Biochemist: The target is a glutathione S-transferase N-terminal domain-containing protein from Acidobacteriota: MANIKMYTTTWCGDCRSAKRFLRERGISYEEINIEEQEGAAEYVMSVNGGKRKVPTFEIDGRAFDLSPYDERKLRDELGLL

The starting antibody Fv, numbered sequentially along each chain, is: VH: QVQLQQSGADLVRPGASVKLSCTASGFTYTSNQFHWVKQRPEQGLEWIGRIFLSNGDTKYAPKFQDKATLTADTSSNTAYLQLSSLTSEDTAVYYCGRNHVINSWGQGTTLTVSS VL: DIVMTQSQKLMSTSVGDRVSITCKASQIVYFMVAWYQQKPGQSPKPLIYLASNRFTGVPDRFTGSGSGTDFTLTINNVQSDDLADYFCLQTFQTPYTFGAGTKLELK

Structural biologist: Every structure and change in binding here is computed, not measured.

Biochemist: Does VH N99S + VL Y30R weaken or strengthen the grip?

Structural biologist: It is predicted to weaken it greatly. VH N99 lies against target R62, and VL Y30 against target G39 and E42. Arginine might seem suited to that acidic patch, but the mutant has no reliable pose to explain its result.

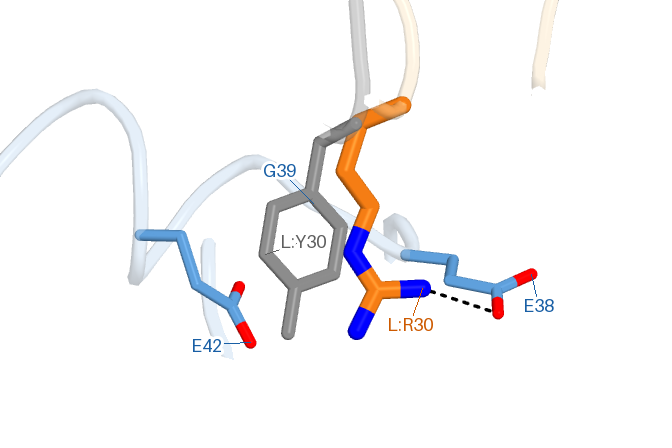
VL Y30R by target E38, G39 and E42, with the old side chain gray, the new orange and the target blue. Each close-up shows one of several predicted models, with close polar atoms joined by dashes; the discussion ignores those that don't recur across predictions.

Biochemist: Evaluate the effect of VH N99A + VL M32I on affinity.

Structural biologist: No discernible effect is predicted, so the start remains the incumbent. VH A99 still meets target R62, suggesting the amide is dispensable. VL I32, shorter than methionine, gives up target E42 but keeps Y43.

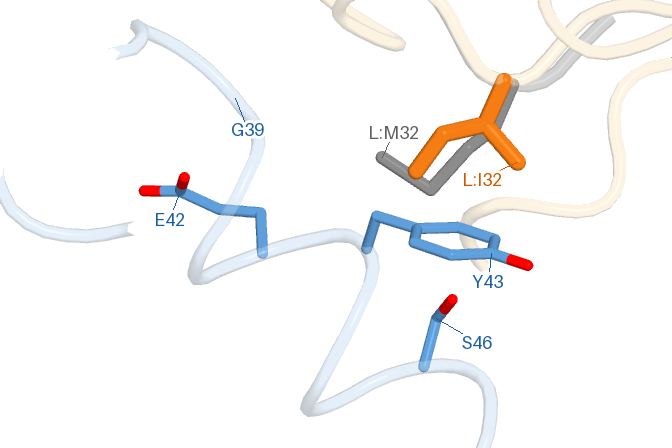
VL M32I by target E42 and Y43.

Biochemist: Would VL Y30F + VL Y49V mature affinity?

Structural biologist: No, predicted affinity erodes. Framework residue VL Y49 hydrogen-bonds to target E58 and touches D60 and G61. Valine cannot make that bond and, in a shifted pose, only grazes target L78 to L80. VL F30 has no lasting contact, and VL L50 loses target Y43. The whole interface moves, so blame is hard to assign.

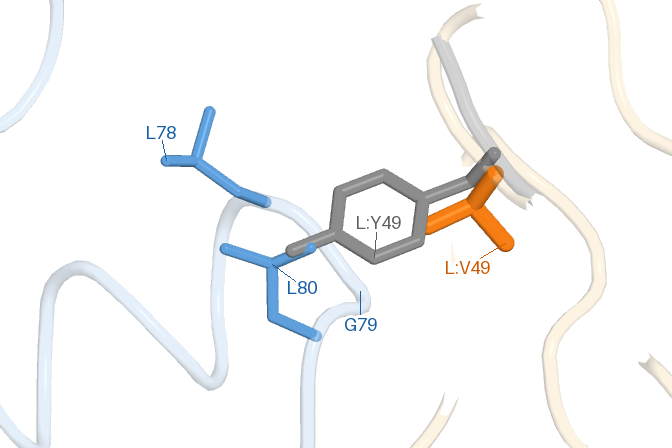
VL Y49V by target L78, G79 and L80, with the old binder laid onto the new pose.

Biochemist: What does VH N99A + VL Y30F do to the grip?

Structural biologist: The modelled grip is essentially unchanged. VH A99 keeps target R62, and VL F30 covers target G39 and E42 as tyrosine does, so the ring appears sufficient without its hydroxyl.

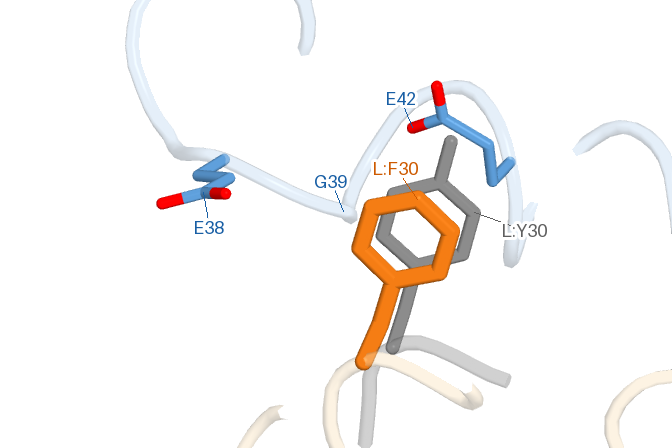
VL Y30F by target E38, G39 and E42.

Biochemist: How does VH S31R + VL Y30I affect affinity?

Structural biologist: Predicted affinity decreases sharply. The substitutions remove the serine that hydrogen-bonds to target E77 and the ring over target G39 and E42. Either could matter, and no trustworthy pose emerges to distinguish them.

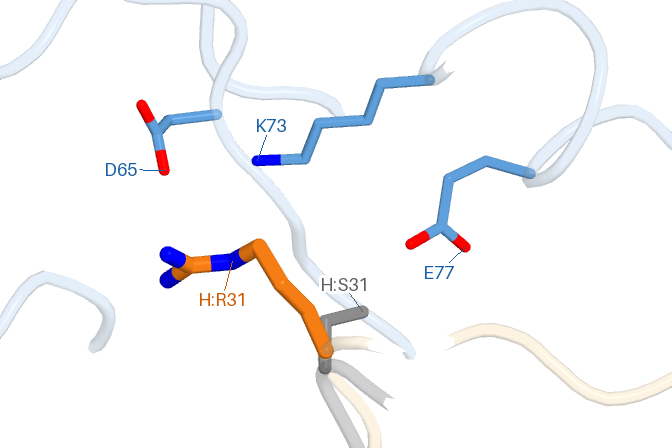
VH S31R by target D65, K73 and E77.

Biochemist: Is VL Y30F + VL F92L + VL Y96H affinity-maturing?

Structural biologist: Yes, by prediction, and it becomes the incumbent. VL F30 now spans target E38 as well as G39 and E42. The smaller VL L92 eases off target E42, and VL 96 makes no steady contact before or after. VH Q33 gains a hydrogen bond to the target V47 backbone, and VH F52 reaches target N48 and G49. The Fv may seat differently, but no single substitution can take credit.

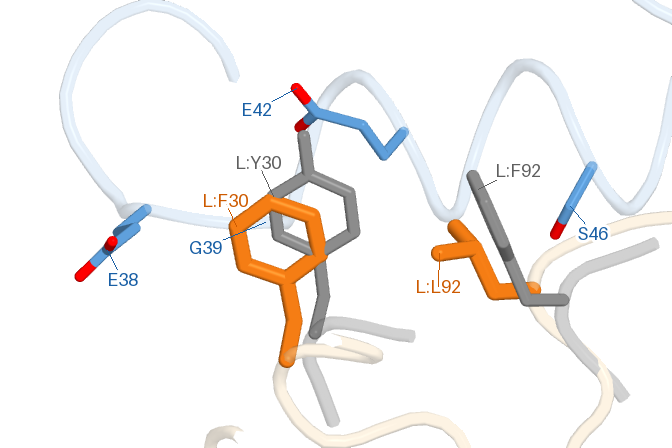
VL Y30F + VL F92L by target E38, G39, E42 and S46.

Biochemist: Does VH Y29F + VL F30L + VL L50P tighten or loosen the grip?

Structural biologist: It is expected to loosen it drastically, and no credible pose remains. VH 29 loses its hydroxyl near target D76 and E77, VL 30 loses its ring, and proline replaces the leucine against target Y43 and E58. Proline could also distort CDR-L2.

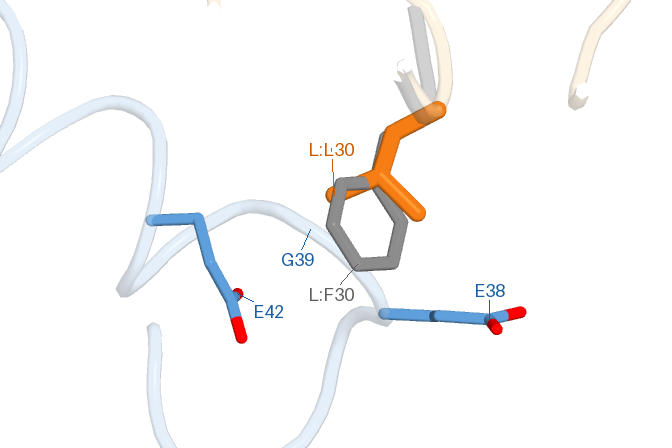
VL F30L by target E38, G39 and E42, with the mutant laid onto the earlier pose.

Biochemist: Evaluate VH N99V + VL M32I + VL L92F.

Structural biologist: Computed affinity decreases. VH V99 leaves target R62 and only brushes G61; perhaps a branched side chain fits poorly where alanine and asparagine sit well. VL I32 retains only target Y43, and VL F92 returns to target E42. The new VH Q33 and F52 contacts disappear.

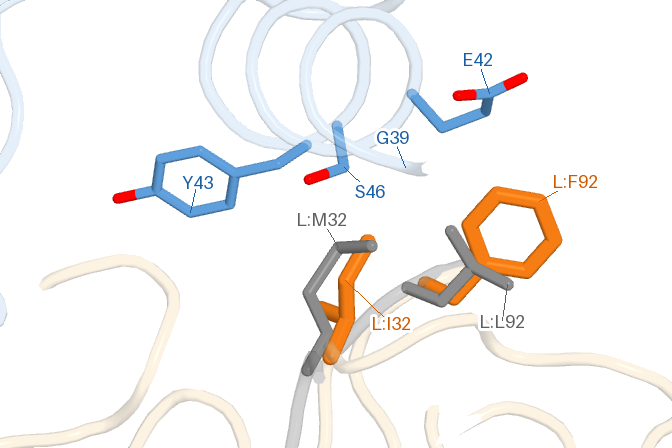
VL M32I + VL L92F by target E42, Y43 and S46.

Biochemist: Would VH Y29R + VL Y49T count as maturation?

Structural biologist: No, predicted affinity stays flat, and the incumbent stands. VH R29 hydrogen-bonds to the target E77 backbone but brings positive charge near target R62. VL T49 loses tyrosine's hydrogen bond to target E58, while VH V101 gains a backbone bond to target G61. Gains and losses may cancel.

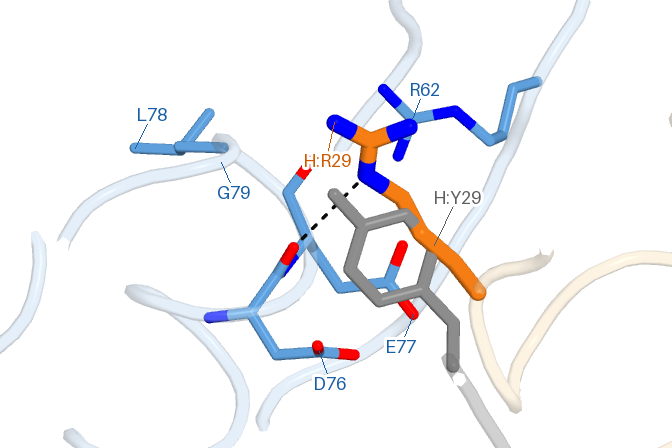
VH Y29R by target R62, D76 and E77.

Biochemist: Does VH Y29S + VH N99A strengthen or weaken the grip?

Structural biologist: It strengthens the predicted grip, and both substitutions carry forward. VH S29 swaps a ring resting against target D76 and E77 for a hydrogen bond to E77, a natural pairing of hydroxyl and carboxylate. VH A99 keeps target R62, and VH V101 bonds backbone to backbone with target G61. The VH Q33 and F52 contacts with target V47 to G49 fade here too, so they seem expendable.

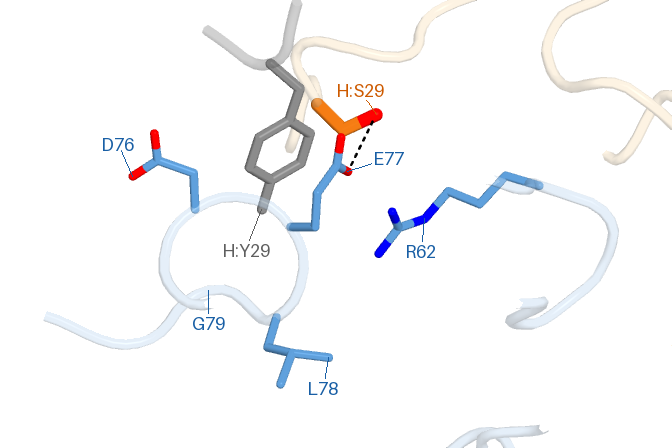
VH Y29S by target R62, D76 and E77.

Biochemist: What is the effect of VH F52R + VL M32I on affinity?

Structural biologist: Predicted affinity increases, making this the incumbent. VH F52 scarcely reaches target V47, whereas the long arginine donates a hydrogen bond to its backbone. VL I32 again keeps target Y43 and drops E42, which VL L92 picks up. VH N32 also gains target R62. The arginine's bond is a plausible contributor, though it is not tested alone.

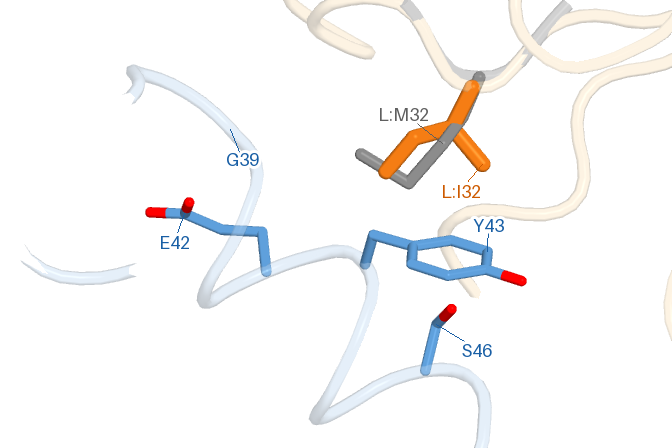
VL M32I by target E42 and Y43.

Biochemist: Does VL F30I + VL L50I mature affinity?

Structural biologist: No, modelled affinity erodes severely. VL I30 keeps target E42 but loses E38 and G39, and VL I50 keeps target Y43 but loses E58. CDR-H3 also loses contacts with target G61. Shape seems to matter beyond hydrophobicity: a flat ring can lie against glycine in a way isoleucine cannot.

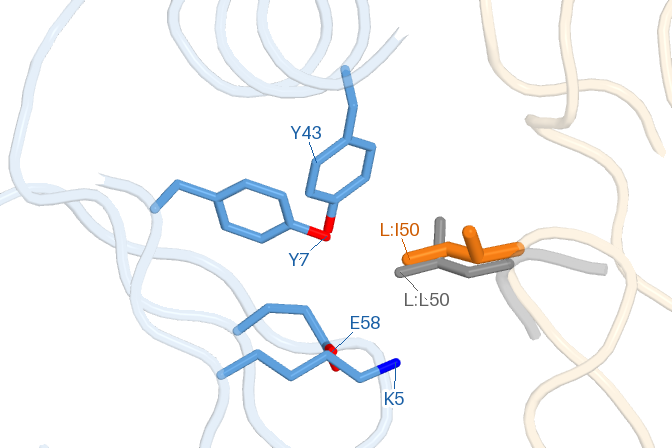
VL L50I by target K5, Y43 and E58.

Biochemist: And the grip with VH F27Y + VL L50R?

Structural biologist: Much weaker, in the prediction. VH 27 moves from target R62 and G79 to hydrogen-bond with the D76 and E77 backbone. VL R50 forms a salt bridge with target E58 but sits near the like-charged K5. VH H100 and V101 lose their backbone bonds to target G61, which may outweigh the new polar contacts.

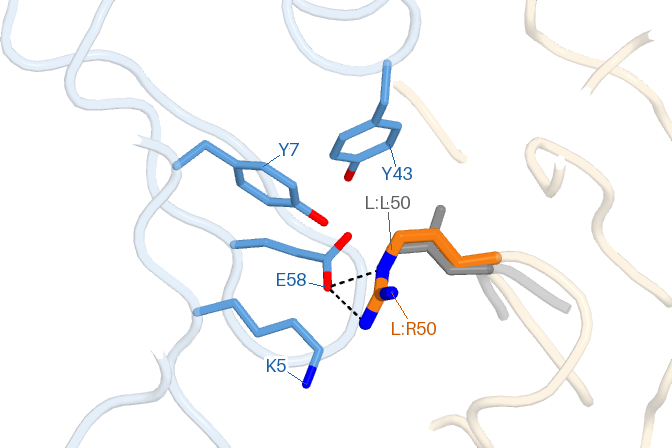
VL L50R by target K5, Y43 and E58.

Biochemist: Assess affinity for VL F31R + VL I32M.

Structural biologist: It is predicted to decrease. VL F31 nestles against target G39, A40 and Y43, while arginine finds no stable partner. VL M32 regains target E42, but VL L92 loses it. The missing ring is the likelier cost, since that patch offers mostly uncharged surface.

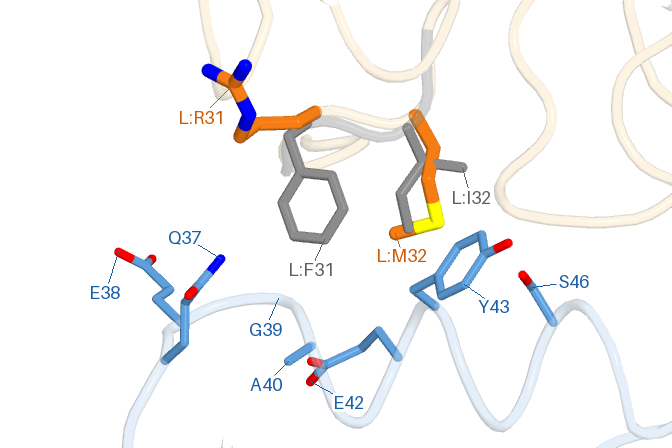
VL F31R + VL I32M by target G39, A40, E42 and Y43.

Biochemist: Would VH N32Y + VL F55Y be a maturing change?

Structural biologist: No, expected affinity falls steeply. VL Y55 meets target D60 as phenylalanine does, with no added hydrogen bond. VH Y32 loses asparagine's contact with target R62, and the CDR-H3 backbone bonds to target G61 break. The extra bulk at VH 32 may unsettle that loop.

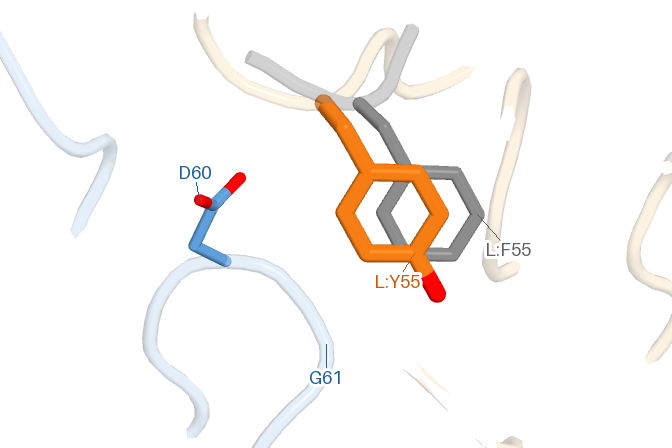
VL F55Y by target D60 and G61.

Biochemist: Does VH R52F + VL F30P + VL I32F help or hurt the grip?

Structural biologist: The predicted grip is far weaker. The mutant removes the donor to the target V47 backbone, puts proline in place of the ring over target E38 to E42, and adds bulk beside target Y43. With no dependable pose, the cause stays open.

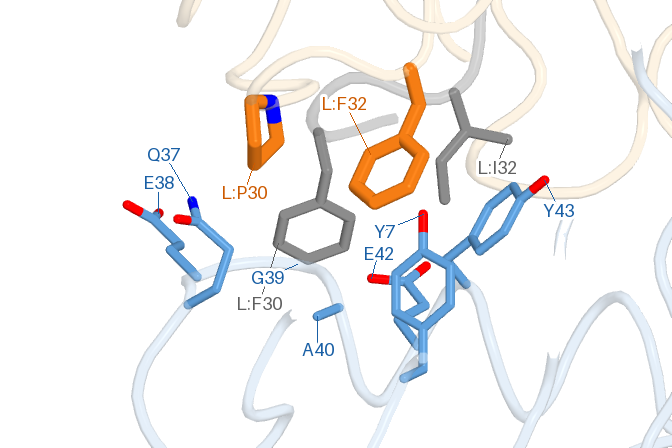
VL F30P + VL I32F by target E38, G39, E42 and Y43.

Biochemist: Evaluate VH V101Y + VL F31L.

Structural biologist: Computed affinity decreases greatly. VH Y101 keeps its backbone bond to target G61 and reaches Y43, but VL L31 abandons target G39, A40 and Y43, merely skimming E38. VL L50 loses target E58, and VH R98 comes near the like-charged target R62. Leucine seems unable to replace the ring, though the larger VH 101 may share the blame.

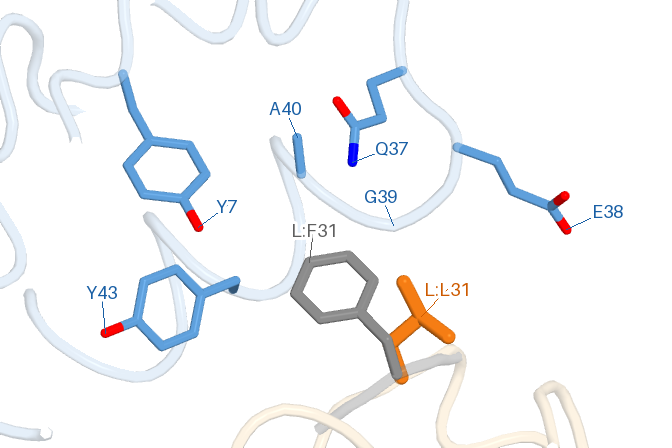
VL F31L by target E38, G39, A40 and Y43.

Biochemist: Is VL F30Y + VL Y49V affinity-maturing?

Structural biologist: Yes, it is predicted to mature affinity, and it becomes the incumbent. VL Y30 covers target E38, G39 and E42 just as phenylalanine does. VL V49 only grazes target E58 and G61, giving up tyrosine's broader contact, so the contacts do not explain the gain. VL Y49V also appears in an earlier mutant that fares worse, suggesting that its effect depends on context.

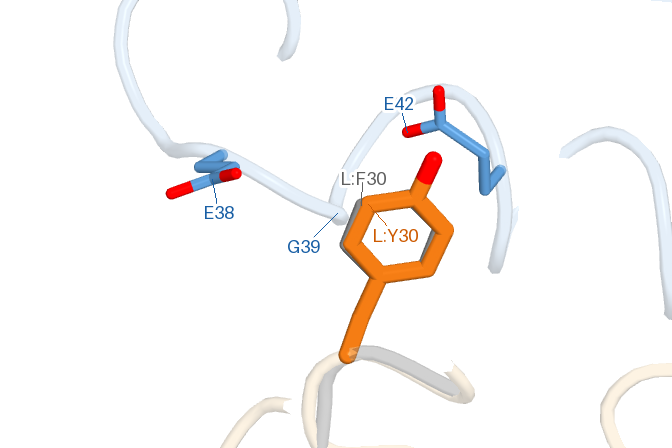
VL F30Y by target E38, G39 and E42.

Biochemist: Which design is best overall?

Structural biologist: This one, with a confidently modelled interface and far better predicted binding than the start. It carries VH Y29S + F52R + N99A and VL M32I + Y49V + F92L + Y96H: VH: QVQLQQSGADLVRPGASVKLSCTASGFTSTSNQFHWVKQRPEQGLEWIGRIRLSNGDTKYAPKFQDKATLTADTSSNTAYLQLSSLTSEDTAVYYCGRAHVINSWGQGTTLTVSS VL: DIVMTQSQKLMSTSVGDRVSITCKASQIVYFIVAWYQQKPGQSPKPLIVLASNRFTGVPDRFTGSGSGTDFTLTINNVQSDDLADYFCLQTLQTPHTFGAGTKLELK

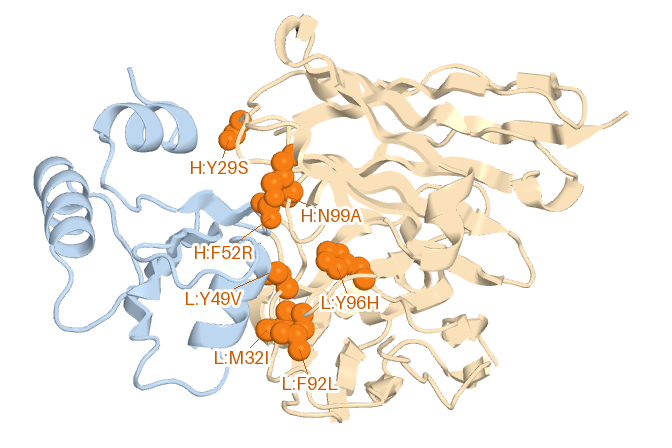
The final complex, with the target pale blue, the binder pale orange and side chains that differ from the start as orange spheres.

Biochemist: What does this target want from a binder?

Structural biologist: The predictions favor aromatic rings over target E38 to Y43: tyrosine or phenylalanine at VL 30, and phenylalanine at VL 31. Beside them they favor medium aliphatic side chains, with VL I32 and L50 against target Y43 and VL L92 against E42.

Elsewhere they favor hydrogen bonds: serines at VH 29 and 31 to target E77, VH R52 to the V47 backbone, VL N53 to K5, and VH N103 and VL T56 to D60. The backbone of VH H100 and V101 should stay paired with target G61, with compact VH N32 and A99 against target R62.

They disfavor losing either CDR-L1 ring, replacing VL L50, adding bulk at VH 32, or disturbing the pairing with target G61, although each warning rests on combined substitutions. A new salt bridge is no guarantee of better predicted binding, especially with a like charge nearby.